A proline in an exposed loop of a bacterial ferredoxin sat at the heart of this binding site, with two short helices nearby. The binder facing it was a 122-residue nanobody.

Target sequence: MPHSIVTGICEGVADCVSACPVACIHPGPGKNVKGTDWYWIDFATCIDCGICLQVCPVEGAILPEERPDLQKTP

Starting nanobody: QVQLVESGGGMVQPGGSLRLSCAASGFTFSDYYMSWVRRAPGKGPEWVSTIDRKGKNLYYADSVKGRFTISRDNAKNTLYLQMNSLKPEDTALYYCARGAKYDGDEYEEAHWGQGTQVTVSS

Modelled complex:
Amino acid sequence: MPHSIVTGICEGVADCVSACPVACIHPGPGKNVKGTDWYWIDFATCIDCGICLQVCPVEGAILPEERPDLQKTP
Amino acid sequence: QVQLVESGGGMVQPGGSLRLSCAASGFTFSDYYMSWVRRAPGKGPEWVSTIDRKGKNLYYADSVKGRFTISRDNAKNTLYLQMNSLKPEDTALYYCARGAKYDGDEYEEAHWGQGTQVTVSS
Repeated sequence: MPHSIVTGICEGVADCVSACPVACIHPGPGKNVKGTDWYWIDFATCIDCGICLQVCPVEGAILPEERPDLQKTP
Repeated sequence: QVQLVESGGGMVQPGGSLRLSCAASGFTFSDYYMSWVRRAPGKGPEWVSTIDRKGKNLYYADSVKGRFTISRDNAKNTLYLQMNSLKPEDTALYYCARGAKYDGDEYEEAHWGQGTQVTVSS
């Protein structure tokens, strides 16, 4: 299953973007509810490697499952 | 122009070892996460290992932990993968992959090399 970014918890760190080997993680427009940049995972391109979860310093910002309900445009 | 050139693949028997190299040019190598990704015949890409910019944090797929070692030499612009205790299921085309980069203004996409073939057969 692809990974998901919980866009309301993301804090704009972007280590997930930098670490992704398939470039499935992209910046979203504007700011999220925390007033920070936010990112989203293209589920179709994600290879479910989990590196994004391992490098993200924000607890709960990335889940090891496909959650379109939590990866909403803020 | 970004270039990633993998080498060191070949044919080995189960239990054997290989060391892959990836020569990088056309970008500041030390600014990027680097990964190995492999593609077995008829299969989609499978992540193998990732190393951070400074080579401090190393990450491995469960299937290769304890057998493979990722490393980098930022002075030589080279990424390495030492593969020990090779199994038939390690047979694949192995790609060197440069991670993406986003600085709040520009988005640089990830890049892959052409791959180097590793074949493990009895």

All structures and outcomes here were computed predictions, not measurements, and real binding may differ. Numbering runs sequentially along each chain, without an antibody scheme.

In the starting design, the first lead, framework residues Val37 and Trp112 met that proline, the target's Pro21. The binder's Trp47, Thr50 and Tyr59 gathered around target Ile51, while CDR3 reached target Val17, Pro27 and Tyr39.

## Design 1: positions 35 and 102

With serine 35 to lysine and tyrosine 102 to glutamate, the binder ended up with far worse predicted binding. Ser35 in CDR1 had grazed target Ala19 and Pro21, and Tyr102 in CDR3 had rested against target Pro27 and Tyr39. No reliable complex emerged, perhaps because both edits brought charge to largely nonpolar patches.

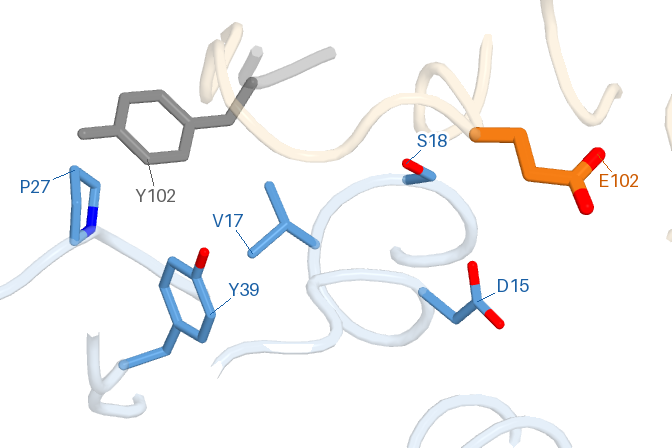
Tyrosine 102 to glutamate, overlaid on the earlier pose near target Pro27 and Tyr39, with the old side chain gray, the new one orange and the target's residues blue. Only one of the repeated predictions is pictured each time, with dashes for its possible hydrogen bonds; only those that persist from model to model count as bonds in the text.

## Design 2: positions 50 and 99

The forecast for threonine 50 to serine and glycine 99 to glutamate was a large setback. Thr50 in CDR2 had leaned on target Ile51, and Gly99 in CDR3 had skimmed target Ser18 and Cys20. The variant's placement was uncertain, but losing a methyl group or crowding in a carboxylate could each have hurt.

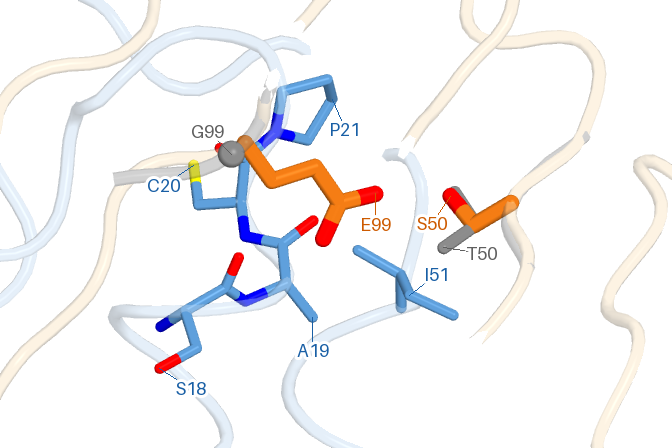
Threonine 50 to serine and glycine 99 to glutamate, overlaid on the earlier pose near target Ser18, Cys20 and Ile51.

## Design 3: positions 33 and 59

Applied to this binder, tyrosine 33 to serine and tyrosine 59 to histidine were predicted to be highly detrimental. Tyr33 in CDR1 had covered target Ser18 and Ala19, and Tyr59 in CDR2 had spanned target Ile51, Gln54 and Val55. Shrinking both probably weakened packing on both helices, though no dependable structure showed it.

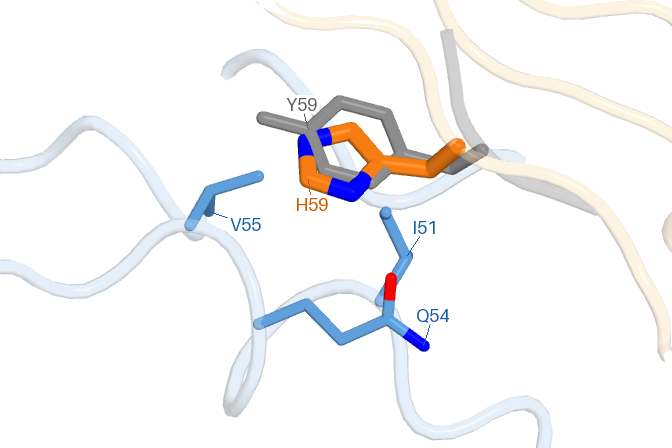
Tyrosine 59 to histidine beside target Ile51, Gln54 and Val55.

## Design 4: positions 35 and 102

As for serine 35 to tyrosine and tyrosine 102 to phenylalanine, modelled binding ended up far worse, with no trustworthy arrangement. Phenylalanine kept a ring for target Pro27 and Tyr39, so bulk beside target Ala19 and Pro21 seemed the likelier cause, although neither edit was tested alone.

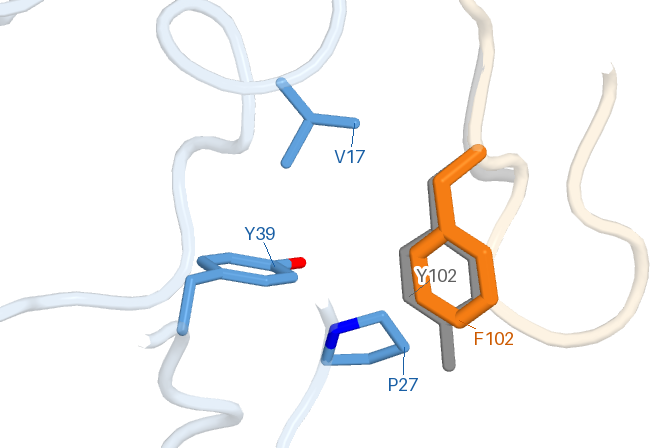
Tyrosine 102 to phenylalanine beside target Val17, Pro27 and Tyr39.

## Design 5: positions 99 and 102

The computed verdict on glycine 99 to threonine and tyrosine 102 to isoleucine was a setback. Thr99 lay against target Ser18, Ala19 and Cys20 and hydrogen-bonded to the Ser18 backbone. Ile102 kept target Pro27 and Tyr39 and added Val17. These richer contacts did not explain the decline.

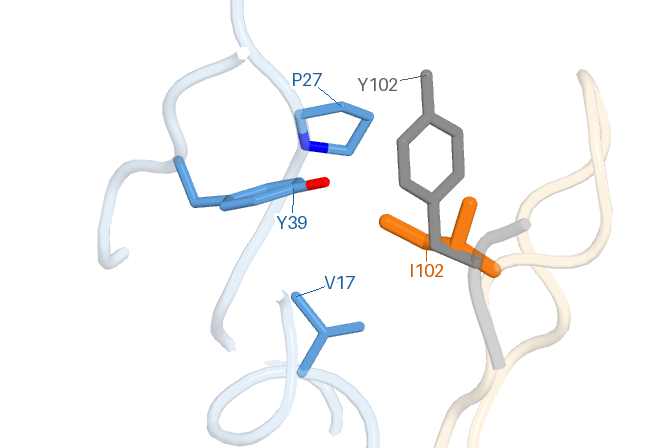
Tyrosine 102 to isoleucine beside target Val17, Pro27 and Tyr39.

## Design 6: positions 97 and 99

In CDR3, alanine 97 to asparagine and glycine 99 to alanine were predicted to be detrimental. Asn97 hydrogen-bonded to the backbone of target Pro21, and Ala99 met target Ala19. However, the binder's Trp112 lost its own bond to that backbone, and its Val37 left the proline, suggesting that new contacts had displaced useful ones.

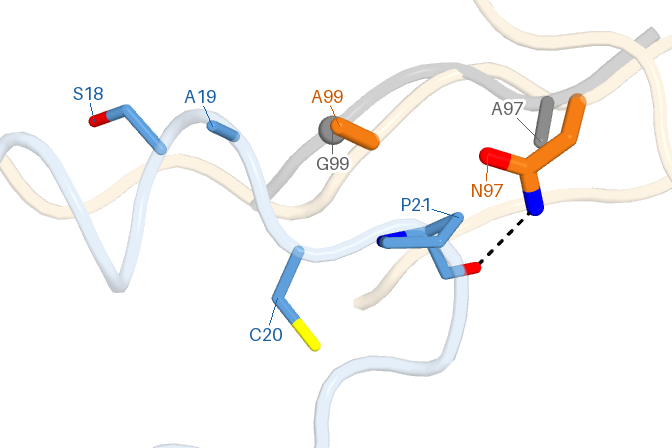
Alanine 97 to asparagine and glycine 99 to alanine beside target Ser18 through Pro21.

## Design 7: positions 50 and 110

After threonine 50 to phenylalanine and alanine 110 to phenylalanine, expected binding ended up far worse. Thr50 had fitted against target Ile51, and Ala110 in CDR3 against target Ala23. The binder could no longer be placed with confidence, possibly because one or both rings lacked room.

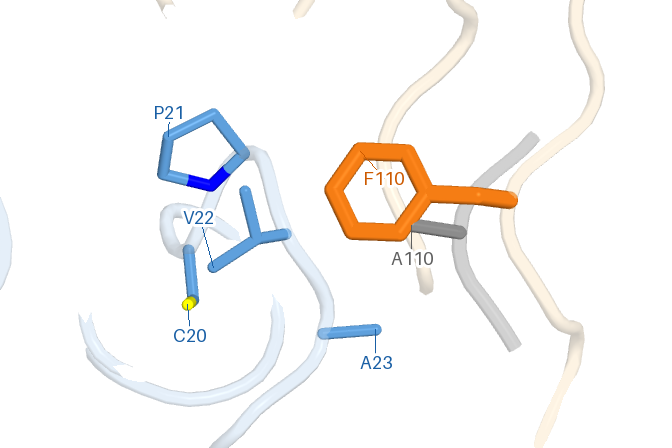
Alanine 110 to phenylalanine beside target Cys20 through Ala23.

## Design 8: positions 59 and 99

Tyrosine 59 to glutamate and glycine 99 to histidine amounted to a large predicted setback, with the geometry unresolved. A charge would be a poor substitute for the ring on target Ile51 and Val55, and histidine may have crowded target Ser18 and Cys20.

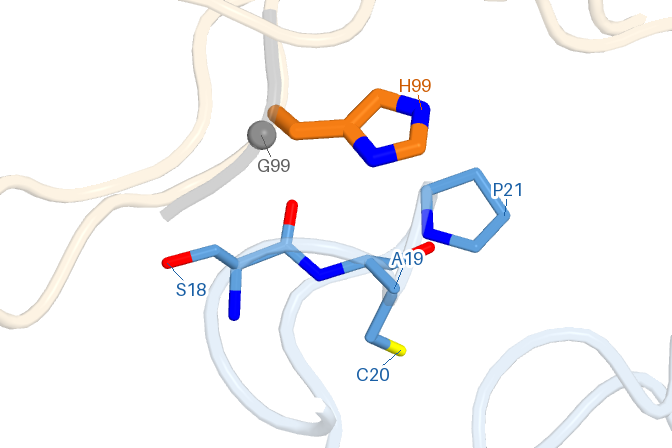
Glycine 99 to histidine beside target Ser18 through Pro21.

## Design 9: positions 33 and 102

Applied together, tyrosine 33 to phenylalanine and tyrosine 102 to tryptophan were predicted to be beneficial, and both were carried forward in the current lead. Phe33 still covered target Ser18 and Ala19, and Trp102 still met target Pro27 and Tyr39. The binder's Trp47 gained target Pro21, while its Tyr107 lost a hydrogen bond to the backbone of target Ile25. A broader ring at 102 or a less polar one at 33 may have fitted better, but the pairing left the credit undivided.

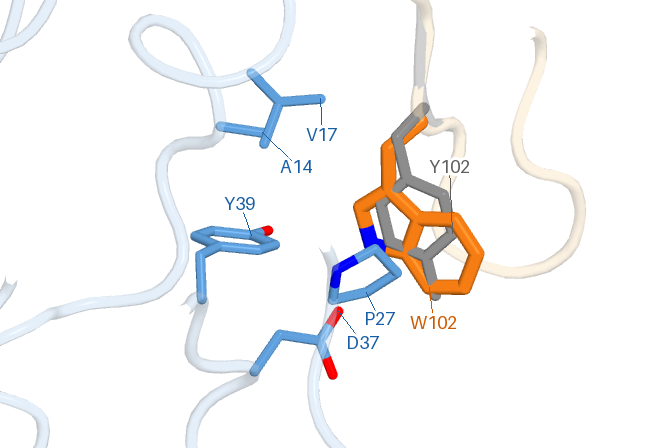
Tyrosine 102 to tryptophan beside target Pro27, Asp37 and Tyr39.

## Design 10: positions 53 and 110

With arginine 53 to serine and alanine 110 to histidine, predicted binding ended up better, and this design became the current lead. Ser53 in CDR2 gave up arginine's hydrogen bond to target Ser18 and made no lasting contact. Ala110 had only brushed target Pro21 and Ala23 in the previous lead, whereas His110 settled against target Val22 and Ala23. Fuller coverage of that loop may have helped, as might removing a long, flexible arginine.

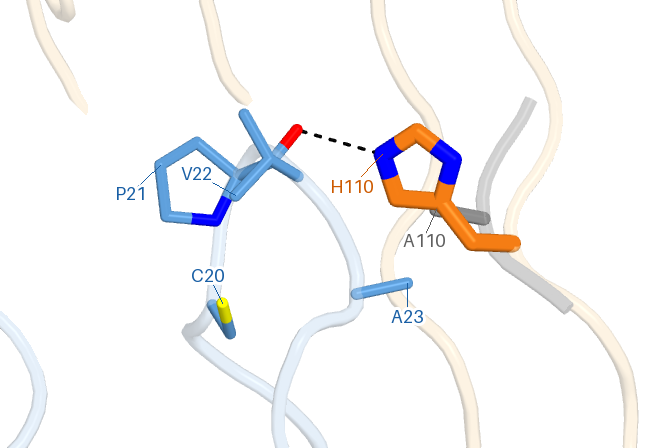
Alanine 110 to histidine beside target Cys20 through Ala23.

## Design 11: positions 33 and 103

The forecast for phenylalanine 33 to tyrosine and aspartate 103 to tyrosine was a large setback against the current lead. Tyr33 kept target Ser18 and Ala19, and CDR3 position 103 held no steady contact before or after. Yet the binder's Trp102 lost target Tyr39 and a hydrogen bond it had acquired to target Asp37, and its Trp47 lost target Pro21. The damage therefore looked indirect, perhaps through a shift in CDR3.

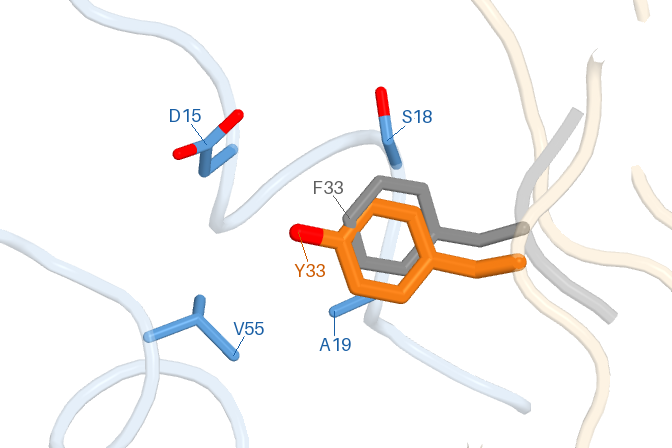
Phenylalanine 33 to tyrosine beside target Ser18 and Ala19.

## Design 12: positions 101 and 102

Applied to the current lead, lysine 101 to methionine and tryptophan 102 to leucine were predicted to be strongly detrimental. Neither residue at 101 engaged the target steadily. Leu102 touched target Val17 and Tyr39 but lost Pro27 and the bond to Asp37, consistent with its lacking tryptophan's broad face and hydrogen-bond donor.

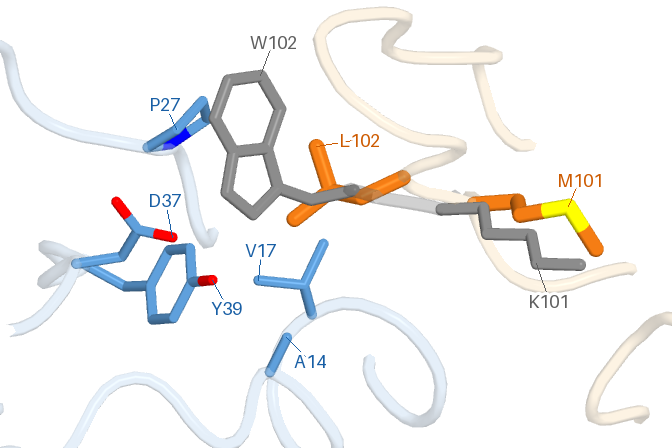
Lysine 101 to methionine and tryptophan 102 to leucine, with target Val17, Pro27, Asp37 and Tyr39.

## Design 13: positions 33 and 99

As for phenylalanine 33 to threonine and glycine 99 to serine, computed binding ended up far worse, without a convincing complex. Both positions had faced target Ser18, so the pair may have removed useful cover while adding bulk where space was tight.

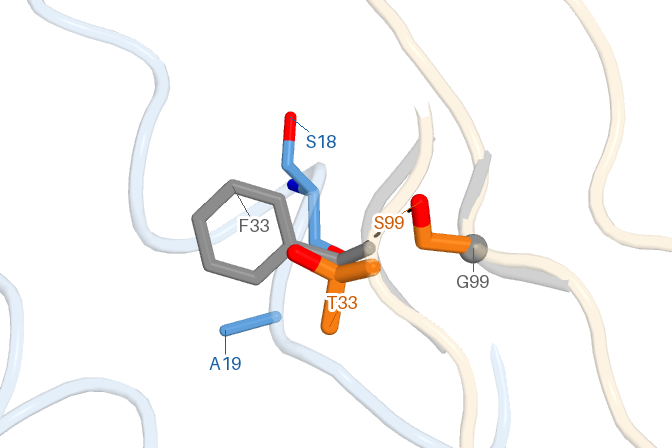
Phenylalanine 33 to threonine and glycine 99 to serine beside target Ser18 and Ala19.

## Design 14: positions 33 and 35

The modelled result of phenylalanine 33 to glycine and serine 35 to asparagine was a large setback. Asn35 pressed more closely on target Pro21 than serine had, but Gly33 left target Ser18 and Ala19. The missing ring plausibly outweighed the gain.

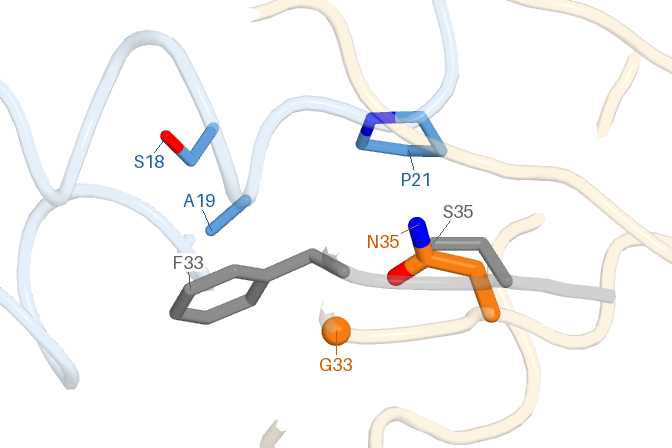
Phenylalanine 33 to glycine and serine 35 to asparagine beside target Ser18, Ala19 and Pro21.

## Design 15: positions 102 and 110

In this binder, tryptophan 102 to isoleucine and histidine 110 to phenylalanine were expected to be very harmful. Phe110 preserved the contacts with target Val22 and Ala23. Ile102 reached target Val17, Pro27 and Tyr39, but its side chain could not hydrogen-bond to Asp37, a possible reason for the drop.

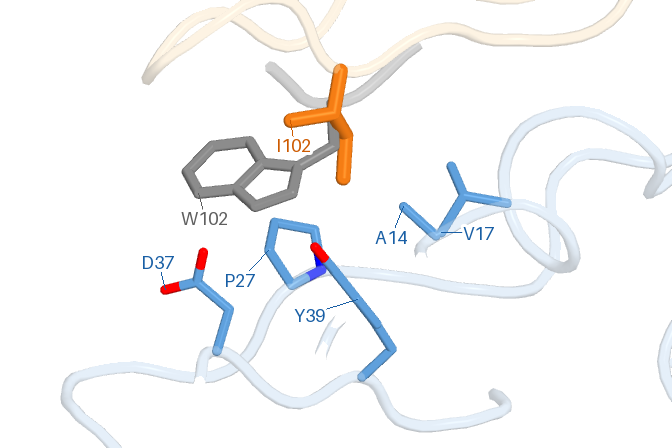
Tryptophan 102 to isoleucine beside target Val17, Pro27, Asp37 and Tyr39.

## Design 16: positions 33 and 110

After phenylalanine 33 to tyrosine and histidine 110 to glycine, predicted binding ended up about the same, and the current lead was kept. Tyr33 held target Ser18 and Ala19. Gly110 merely grazed target Ala23, but the binder's Tyr107 gained packing and a hydrogen bond with target His26, perhaps compensating. His110 thus appeared dispensable here, and the tolerance of Tyr33 pointed to position 103 as the likelier problem in design 11.

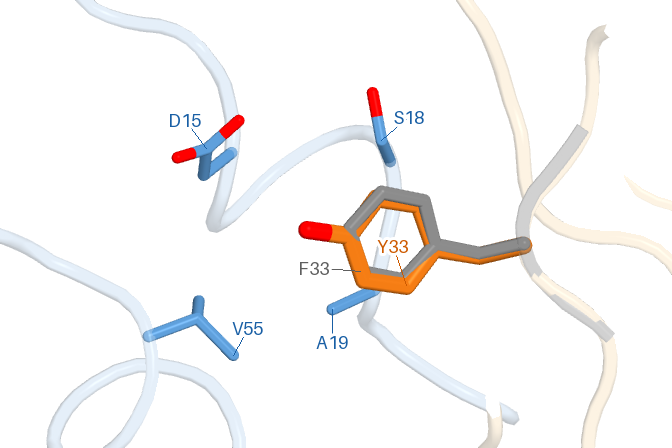
Phenylalanine 33 to tyrosine with target Asp15, Ser18, Ala19 and Val55.

## Design 17: positions 59 and 104

The computed verdict on tyrosine 59 to leucine and glycine 104 to proline was a large setback, with the binder's position left in doubt. Leucine may have covered target Ile51, Gln54 and Val55 less well, and proline may have distorted CDR3 where glycine had skirted target Asp37.

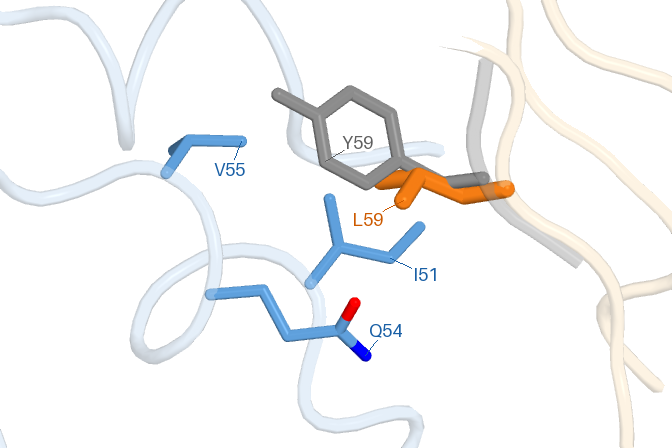
Tyrosine 59 to leucine beside target Ile51, Gln54 and Val55.

## Design 18: positions 100 and 107

Applied to CDR3, alanine 100 to phenylalanine and tyrosine 107 to valine were predicted to be severely detrimental. Ala100 had lightly touched target Val17 and Ser18, whereas Phe100 met target Ala23 and formed a backbone-to-backbone hydrogen bond with Ser18. The binder's Pro45 also gained target Ile47. However, its Val107 lost target Pro27, its Trp47 lost target Pro21, and its Trp102 lost the bond to target Asp37, suggesting an unfavorable shift across the interface.

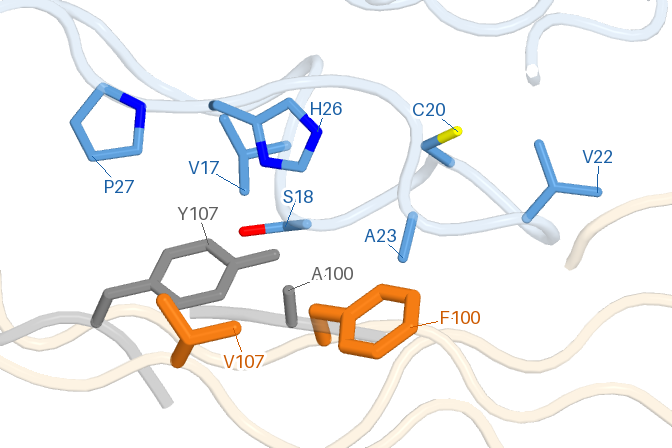
Alanine 100 to phenylalanine and tyrosine 107 to valine beside target Ser18, Ala23 and Pro27.

## Design 19: positions 35 and 59

With serine 35 to glutamate and tyrosine 59 to leucine, expected binding ended up far worse, and no credible complex formed. Burying a charge near target Ala19 and Pro21, or taking the ring off target Ile51 and Val55, could have been responsible.

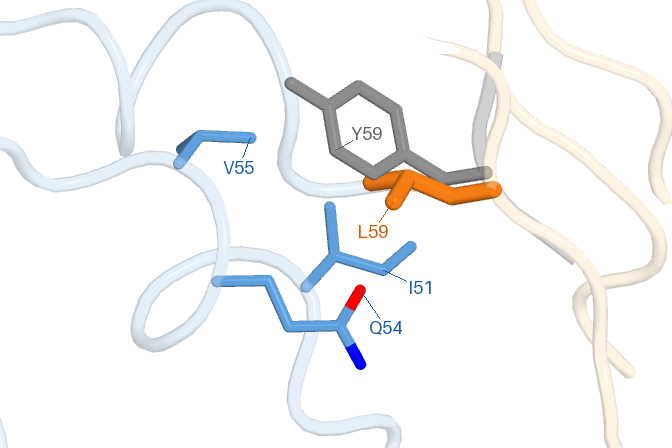
Tyrosine 59 to leucine with target Ile51, Gln54 and Val55.

## What the predictions favored

Design 10 was the best overall, with a confidently modelled interface and far better predicted binding than the start. It carried tyrosine 33 to phenylalanine, arginine 53 to serine, tyrosine 102 to tryptophan and alanine 110 to histidine.

Final nanobody: QVQLVESGGGMVQPGGSLRLSCAASGFTFSDYFMSWVRRAPGKGPEWVSTIDSKGKNLYYADSVKGRFTISRDNAKNTLYLQMNSLKPEDTALYYCARGAKWDGDEYEEHHWGQGTQVTVSS

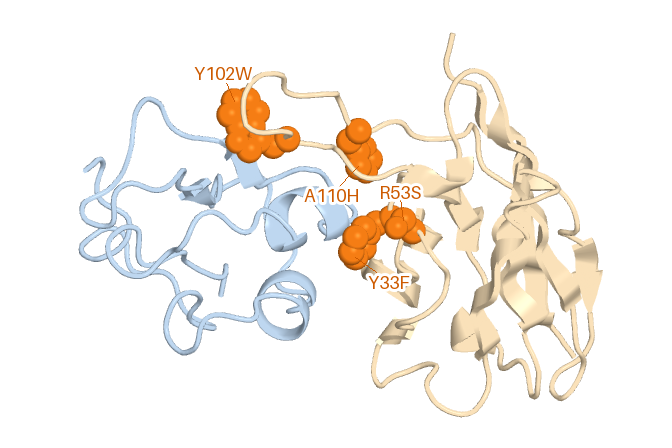
The final complex, with the target pale blue, the binder pale orange and the side chains that differ from the start as orange spheres.

Because edits came in pairs, preferences at single positions remained inferences. The predictions favored three aromatic anchors on the binder: phenylalanine or tyrosine at 33 over target Ser18 and Ala19, tyrosine at 59 across target Ile51, Gln54 and Val55, and tryptophan at 102 against target Pro27 and Tyr39, with a hydrogen bond to Asp37. In support, the binder's Val37, Trp47 and Thr50 covered target Pro21 and Ile51, and its Tyr107 met target Pro27. Histidine at 110 suited target Val22 and Ala23 without appearing essential, and position 53 needed no contact.

The predictions also favored keeping the binder's Ser35 and Gly99 small. They went against designs that removed an anchoring ring, brought charge to the nonpolar patches, or gained new contacts at the expense of established ones.